The target is virulence-associated protein A from Dichelobacter nodosus.

Target sequence: MAKMKNPPHPGLMLKVMYLEPLGLNITETAEKLDMPRSALSEIVNAKRAISPEVAVKLEKAFPKHSASFWLRAQAGYALSRVNPHCADKVKPIKTSPLMESV

Starting minibinder: SREEDKKIIESMLSIFKKLKSIYEKLLSQGMPSMATTVDTASIAINFLEKQLKKEEYDIDKIIQKANAFLYADILLSNQ

Modelled complex:
């Protein structure tokens, strides 16, 4: 499977898959998730990462998508935002060959 | 242009309809995990159909949201 070059922030995925089709606004969703409104607003607007705690709450509220789904989406987004040159000075570290019975 | 944008929306709509058909076939063949992907495809189709009815298109936002639906499918297939 090919990687998506510009994966969406998982907050947009939450918005389009759940909030918009269900007619849920930020205030009522934050109350139902037992989390601050400002935190949910920042997530939906791609200003804040989905934490493991929020991912667990999302799975509970929206069981069709697991906490793992949300965390994998967040990781993909986070990786897509890394400066492509951030590791230019890092070299492979010499390691022993893995002692595997191939 | 609006005509070019409309064609883009219609193309994306065609893709999601085809994906939904594929997911429904897999579901009927005993892959119950496909139920979530069928639901997601249905939501995407409904979204795109509503956009086609509007007088103006925010095409960049429409594409962004459609891609979010596609990425959800990719994540599920990768588990």
């Amino acid at each position: 499977m090919a990687k998506m070059k510009n994966p969406p922030h998982p907050g947009l995925m939450l918005k389009v898959m759940y909030l918009e089709p269900l007619g849920l606004n930020i205030t009522e969703t934050a109350e139902k998730l037992d989390m601050p409104r400002s935190a949910l607003s920042e997530i939906v607007n791609a200003k804040r990462a989905i934490s493991p705690e929020v991912a667990v709450k999302l799975e509970k509220a929206f069981p069709k998508h697991s906490a793992s789904f949300w965390l994998r989406a967040q990781a993909g987004y986070a990786l897509s935002r890394v400066n492509p040159h951030c590791a230019d000075k890092v070299k492979p570290i010499k390691t022993s060959p893995l002692m595997e019975s191939v | 242009s609006r005509e070019e944008d409309k064609k883009i929306i219609e193309s994306m709509l065609s893709i999601f309809k085809k994906l939904k058909s594929i997911y429904e076939k897999l579901l009927s063949q005993g892959m119950p995990s496909m139920a979530t992907t069928v639901d997601t495809a249905s939501i995407a189709i409904n979204f795109l159909e509503k956009q086609l009815k509007k007088e103006e298109y925010d095409i960049d936002k429409i594409i962004q949201k459609a891609n979010a639906f596609l990425y959800a499918d990719i994540l599920l297939s990768n588990q």

All structures and outcomes here are computed rather than measured, and real binding may differ.

What does Q64I+N67Q+A68T+Y71Q do to the starting binder? In its third helix, Q64 touches target L12, N67 grazes target M4, A68 sits against target P8, L12 and M13, and Y71 spans target M4, P7, P8, M13 and A73. Predicted affinity falls sharply. T68 adds target V16, but Q71 loses target A73, and the binder's second helix gives up contact with target H65 and P21. Polar side chains may suit this greasy patch poorly, though no edit is tested alone.

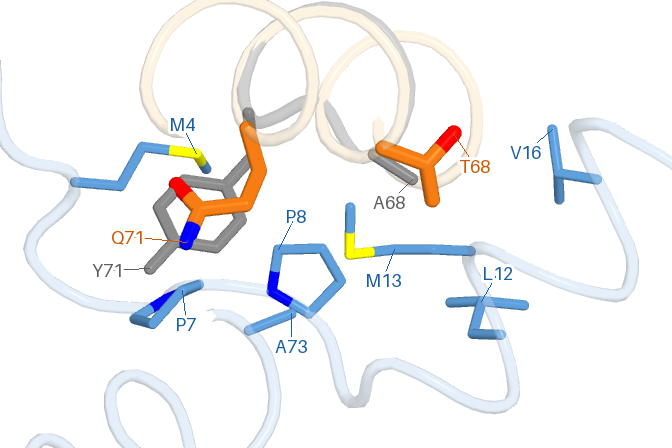
Y71Q and A68T near target P7, P8, L12 and M13, with old side chains gray, new ones orange and target residues blue. Here and below, any dashes link polar atoms that lie close in one sampled model; the description keeps to bonds found in a majority of the models.

How does S14E+Q64L+N67Q+Y71F fare? Binder S14 lies off the interface, while Q64, N67 and Y71 face the target's L12, M4 and proline pair. The modelled interaction gets much weaker. Q67 shifts to target A2, and F71 keeps target P7, P8 and M13 but loses M4 and A73. The ring may be less well seated, whether through its missing hydroxyl or the nearby N67Q.

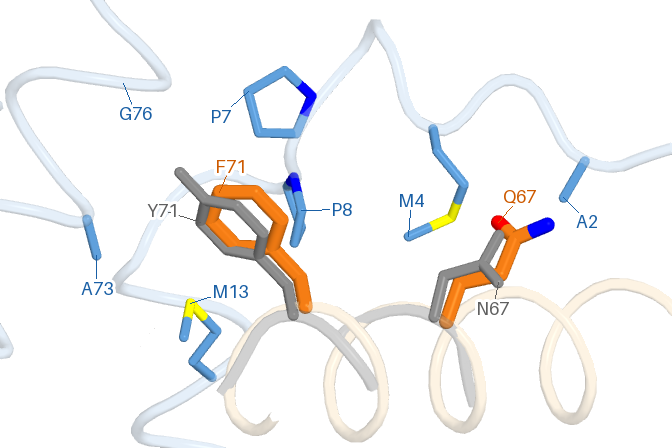
Y71F and N67Q beside target A2, M4, P7, P8 and M13.

What about P32E+E55K+Q64L+Y71W? Of these binder residues, only Q64, on target L12, and Y71, around target P7 and P8, make steady contact. Predicted binding is essentially unchanged. W71 rests on target N6, P7 and P8, while binder M12 and I63 take over target M4. A larger ring seems to be accommodated by rearranged contacts.

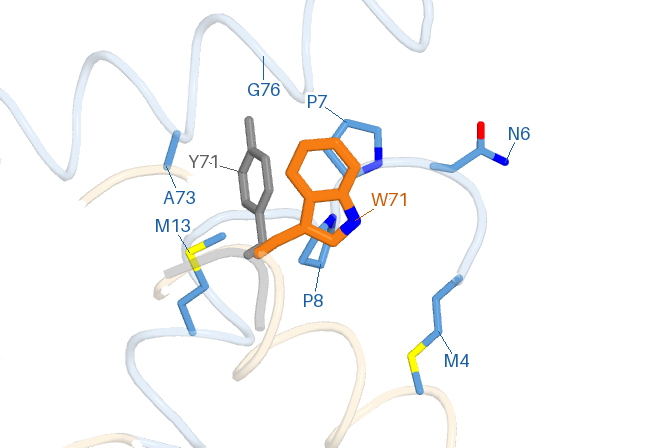
Y71W among target M4, N6, P7 and P8.

Does Q29E+M31N+Q51E+Q64L make a difference? Only binder Q64 touches the target, at L12. Predicted affinity stays about level. L64 keeps that contact, and binder I74 and N78 reach target A2. Glutamine's methylene groups may already supply the nonpolar surface needed there.

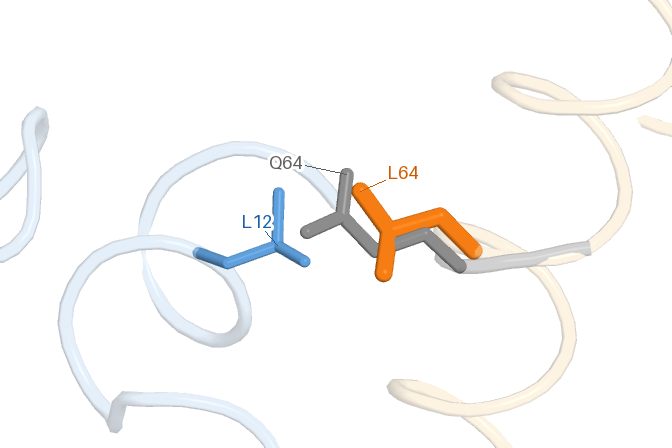
Q64L next to target L12.

What happens with Q64Y+A68M+F69W+L75Y? Binder Q64 and A68 share target L12, binder F69 covers target V16 and M17, and L75 lies against target F69, R72 and A73. The design is predicted to bind far more weakly, and it cannot be placed reliably on the target. Every edit adds bulk, so crowding of a close-fitting helix face is a plausible cause.

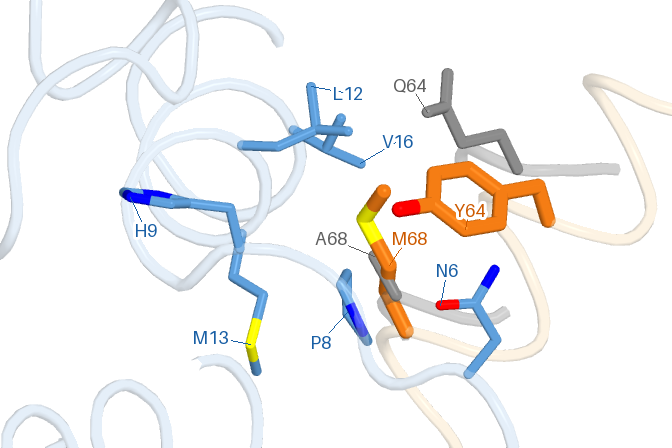
A68M and Q64Y with target P8, L12, M13 and V16.

And with K65N+N67Y+Y71L+L75S? Binder K65 touches target V16 and forms a salt bridge with target E20, N67 brushes target M4, and Y71 and L75 both reach target A73. The combination is computed to be highly unfavorable. The bound arrangement is too uncertain to read, but removing a charge, the ring at 71 and a hydrophobic leucine together probably strips away too much.

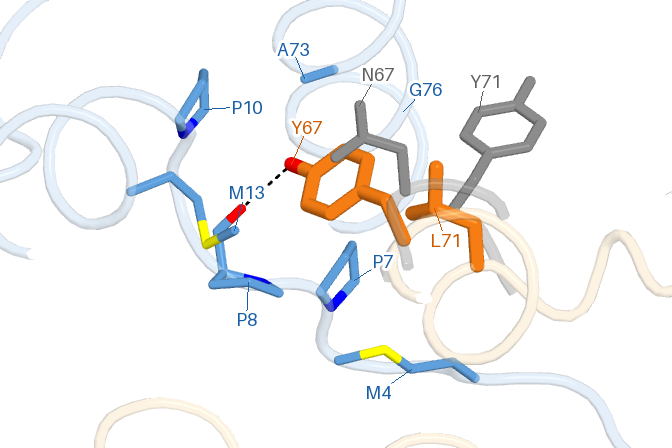
Y71L and N67Y near target M4, P7, P8 and M13, with the old binder overlaid on the new pose.

Where does E10K+K61T+Q64L+Y71F lead? Binder E10 and K61 have no steady partner on the target, whereas Q64 meets target L12 and Y71 covers the proline patch. Predicted binding is slightly reduced. F71 holds target M4, P7, P8 and M13 but not A73, and binder A68 loses target M13. This milder result suggests that Y71F alone does not explain the second round's large drop.

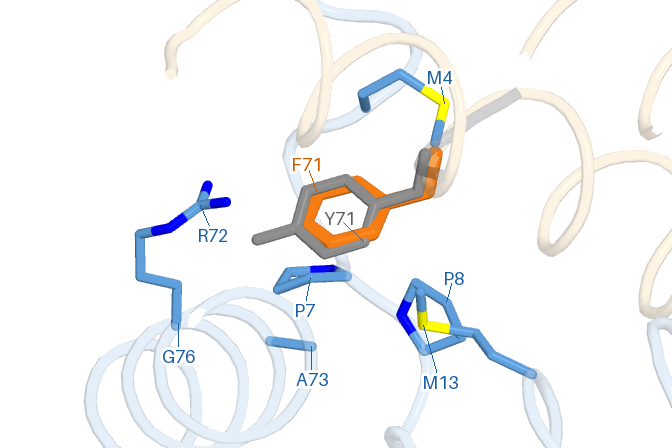
Y71F facing target M4, P7, P8, M13 and A73.

What is the effect of I15F+D73L? Neither I15, in the binder's first helix, nor D73, in its third, touches the target steadily. Predicted affinity rises, and this replaces the starting sequence as the working design. The new residues also stay off the target, but binder T36 gains a hydrogen bond to the backbone of target K64, and binder T40 gains one to target H65, while binder A68 loses target M13. Added hydrophobic packing within the binder may position its helices better, though the two edits cannot be separated.

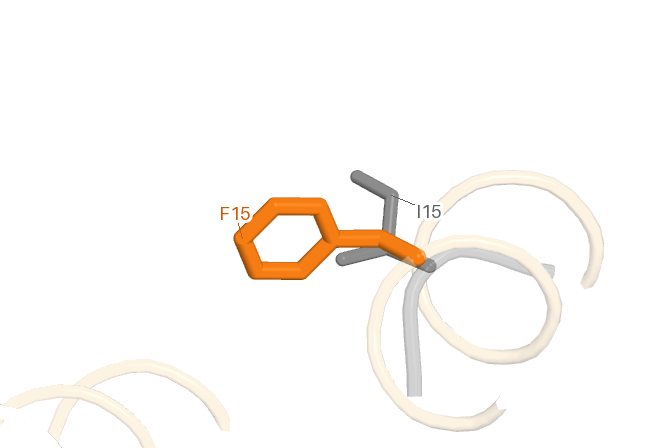
I15F, with no target residue close enough to draw.

How does S1D+L26Q+Q64L+Y71F compare with that? Binder S1 and L26 are outside the interface, Q64 lies on target L12, and Y71 lies on the proline patch. The modelled interaction gets weaker. F71 keeps the tyrosine's partners this time, yet binder T36 no longer nestles against target K64 and H65, and binder A68 trades target P8 for M13. The cost could come from these shifts or from the lost hydroxyl.

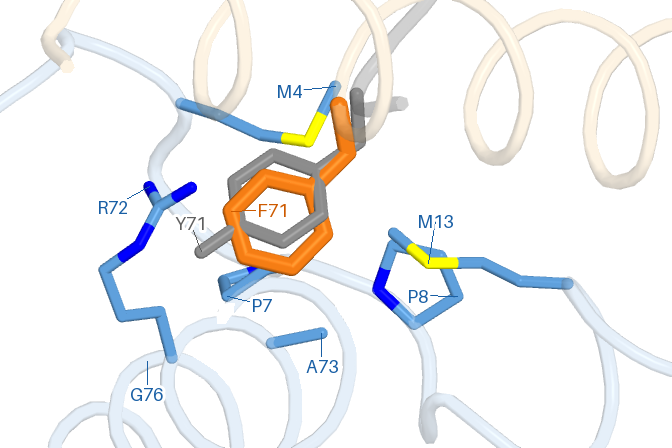
Y71F surrounded by target M4, P7, P8, M13 and A73.

What comes of I22E+E49K+E55P+Y57Q? These binder residues sit in the first helix, the second helix and the following loop, all without steady target contact. Predicted binding is improved, and all four edits join the working design. The contacts stay the same and do not explain the gain. Proline might stiffen the loop, or the new charges might suit the fold.

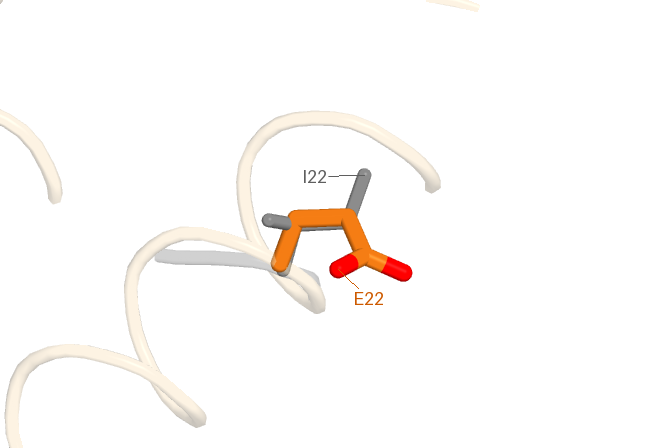
I22E in the binder, with no target residue in drawing range.

What does T36K+Q79R bring? Binder T36 touches target K64 and H65 and bonds to the K64 backbone, while Q79 hydrogen-bonds to target R72. Predicted affinity falls steeply. K36 keeps the backbone bond but leaves target H65, binder T40 loses its bond to that histidine, and R79 only skims target R72. Both edits put positive charge beside a positive target residue, so repulsion is a likely contributor.

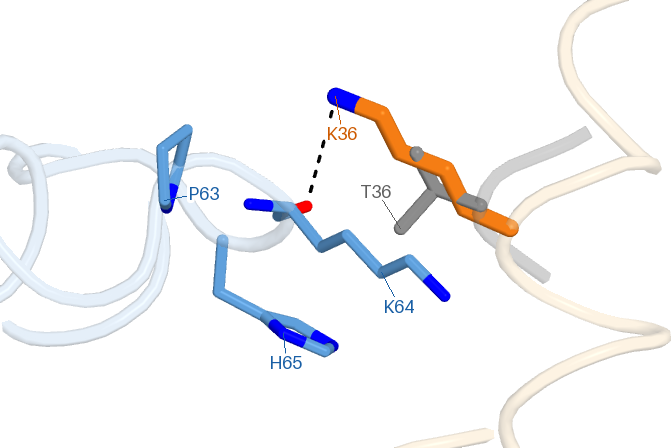
T36K alongside target P63, K64 and H65.

How about I43W+K65N+L75Y+L76M? Binder I43 lightly touches target V16, M17 and P21, K65 pairs with target E20, and L75 and L76 share target F69. Predicted binding is greatly reduced. W43 reaches target M17, Y18, K64 and H65, and Y75 adds target M13, but the E20 salt bridge and binder T36's hydrogen bond disappear. The bulky rings may win their contacts by displacing better ones.

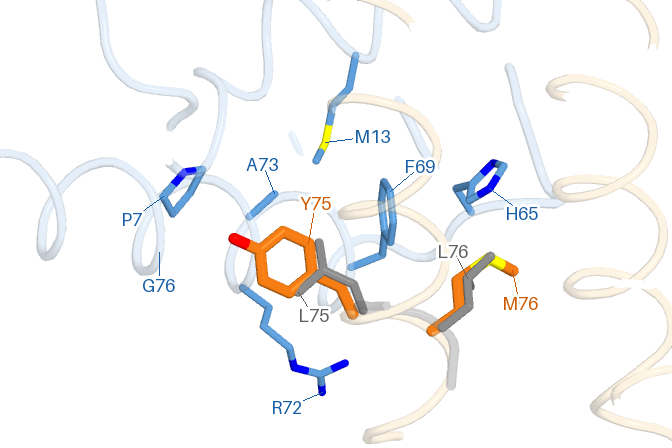
L75Y and L76M against target M13, H65, F69, R72 and A73.

What follows from D5T+L26K+I43V+N78S? Binder D5 and L26 are clear of the target, I43 grazes target V16, M17 and P21, and N78 touches target M1. The result is predicted to bind slightly more tightly and becomes the working design. V43 settles on target P21, binder S78 and I74 meet target A2, and binder A68 regains target M13. Smaller side chains may allow a closer fit, though no single edit can take the credit.

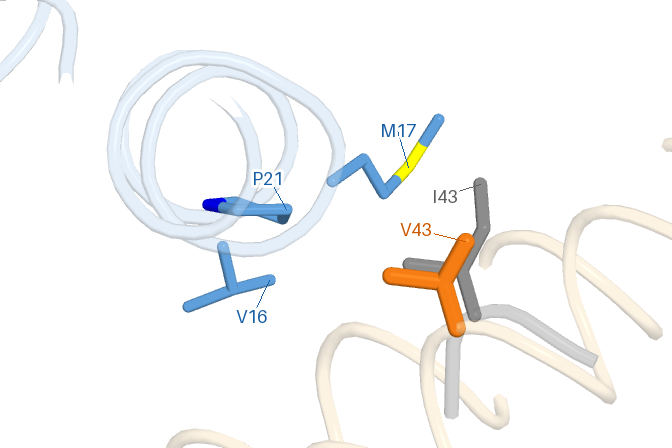
I43V opposite target V16, M17 and P21.

How does E22I+V43T+Q51E+S78T turn out? Binder E22 and Q51 lack steady target contacts, V43 rests on target P21, and S78 rests on target A2. The set is computed to be unfavorable. T43 still touches the proline, and T78 switches to a hydrogen bond with target R72. A hydroxyl beside a nonpolar proline may be costly, as may undoing I22E, but the contacts do not settle it.

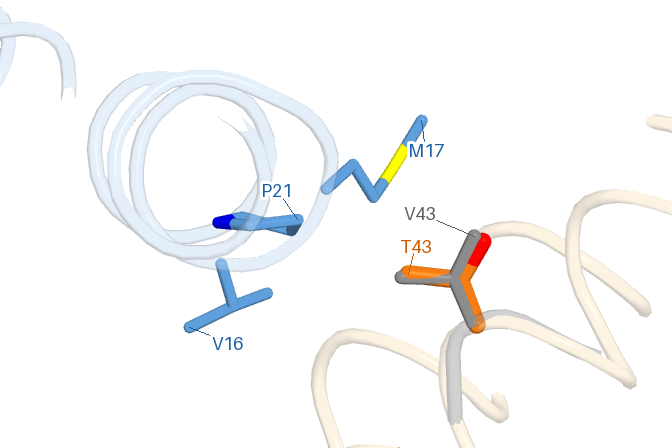
V43T near target V16, M17 and P21.

What if the edits are P32E+V43I+Q57F+Y71R? Binder P32 and Q57 are off the interface, V43 touches target P21, and Y71 stretches from the target's proline pair to its A73. The design is predicted to bind more weakly. I43 makes only glancing contact, R71 misses target A73, and binder A68 loses target P8. Arginine has reach, but its charge probably suits this nonpolar patch less well than a ring does.

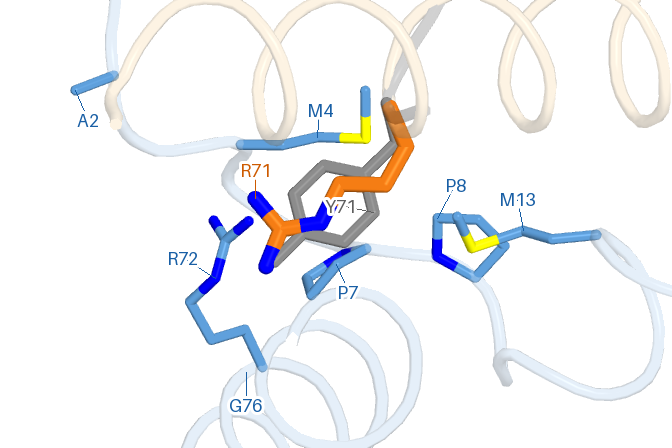
Y71R with target M4, P7, P8, M13 and R72.

What does S1D+V43I+Q64L+Y71W change? Binder S1 has no steady target partner, while V43, Q64 and Y71 sit on target P21, L12 and the proline patch respectively. The modelled interaction is about as strong as before. W71 keeps the tyrosine's partners and adds target K3 and G76, while I43 loosens and binder A68 loses target P8. Tryptophan again seems tolerated, but a wider footprint need not raise predicted affinity.

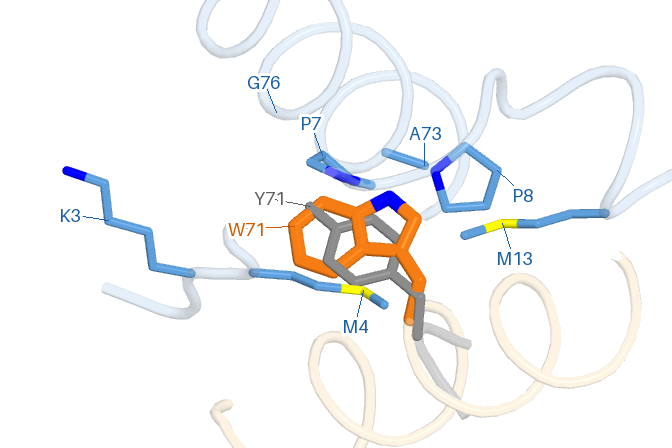
Y71W amid target K3, M4, P7, P8, M13, A73 and G76.

And R2Y+M31E? Binder R2, in the first helix, and M31, in a loop, make no steady contact with the target. Predicted binding is roughly unchanged, so the working design stands. Neither replacement engages the target, which probably accounts for the result.

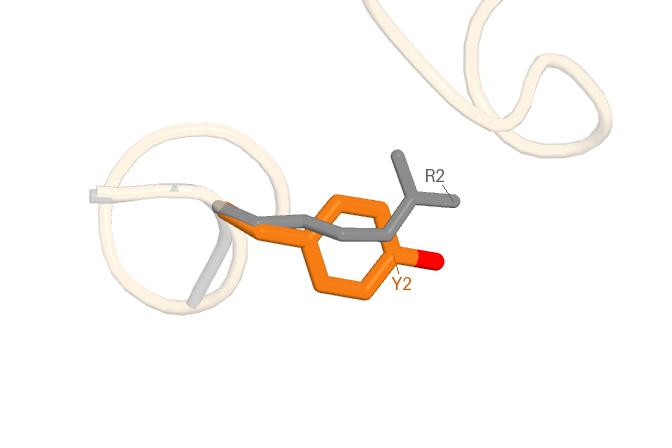
R2Y, with no target residue near enough to show.

Which design comes out best overall? It is the working design from round thirteen, predicted to bind far more tightly than the start. It carries I15F+D73L, I22E+E49K+E55P+Y57Q and D5T+L26K+I43V+N78S.

Final sequence: SREETKKIIESMLSFFKKLKSEYEKKLSQGMPSMATTVDTASVAINFLKKQLKKPEQDIDKIIQKANAFLYALILLSSQ

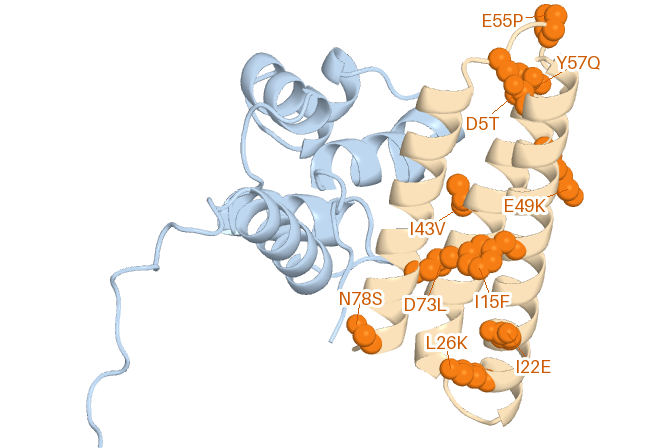
The final complex, with the target pale blue, the binder pale orange and side chains that differ from the start as orange spheres.

So what does this target want from a binder? The predictions favor a largely hydrophobic face on the third helix. It has a small A68 against target P8, L12 and M13, an aromatic F69 on target V16 and M17, and A72, L75 and L76 around the target's own F69. Binder position 71 does best with tyrosine or tryptophan over the proline patch, and position 64 accepts glutamine or leucine. Binder K65 and D39 form salt bridges with target E20 and K64, threonines at binder 36 and 40 hydrogen-bond to target K64 and H65, and valine or isoleucine suits binder position 43, near target P21.

The predictions disfavor combinations that crowd this face, make it more polar, remove binder K65, or put positive charge beside target K64 and R72, although each of these lessons rests on grouped edits. The clearest predicted gains come from keeping the contact residues and editing the scaffold that holds them.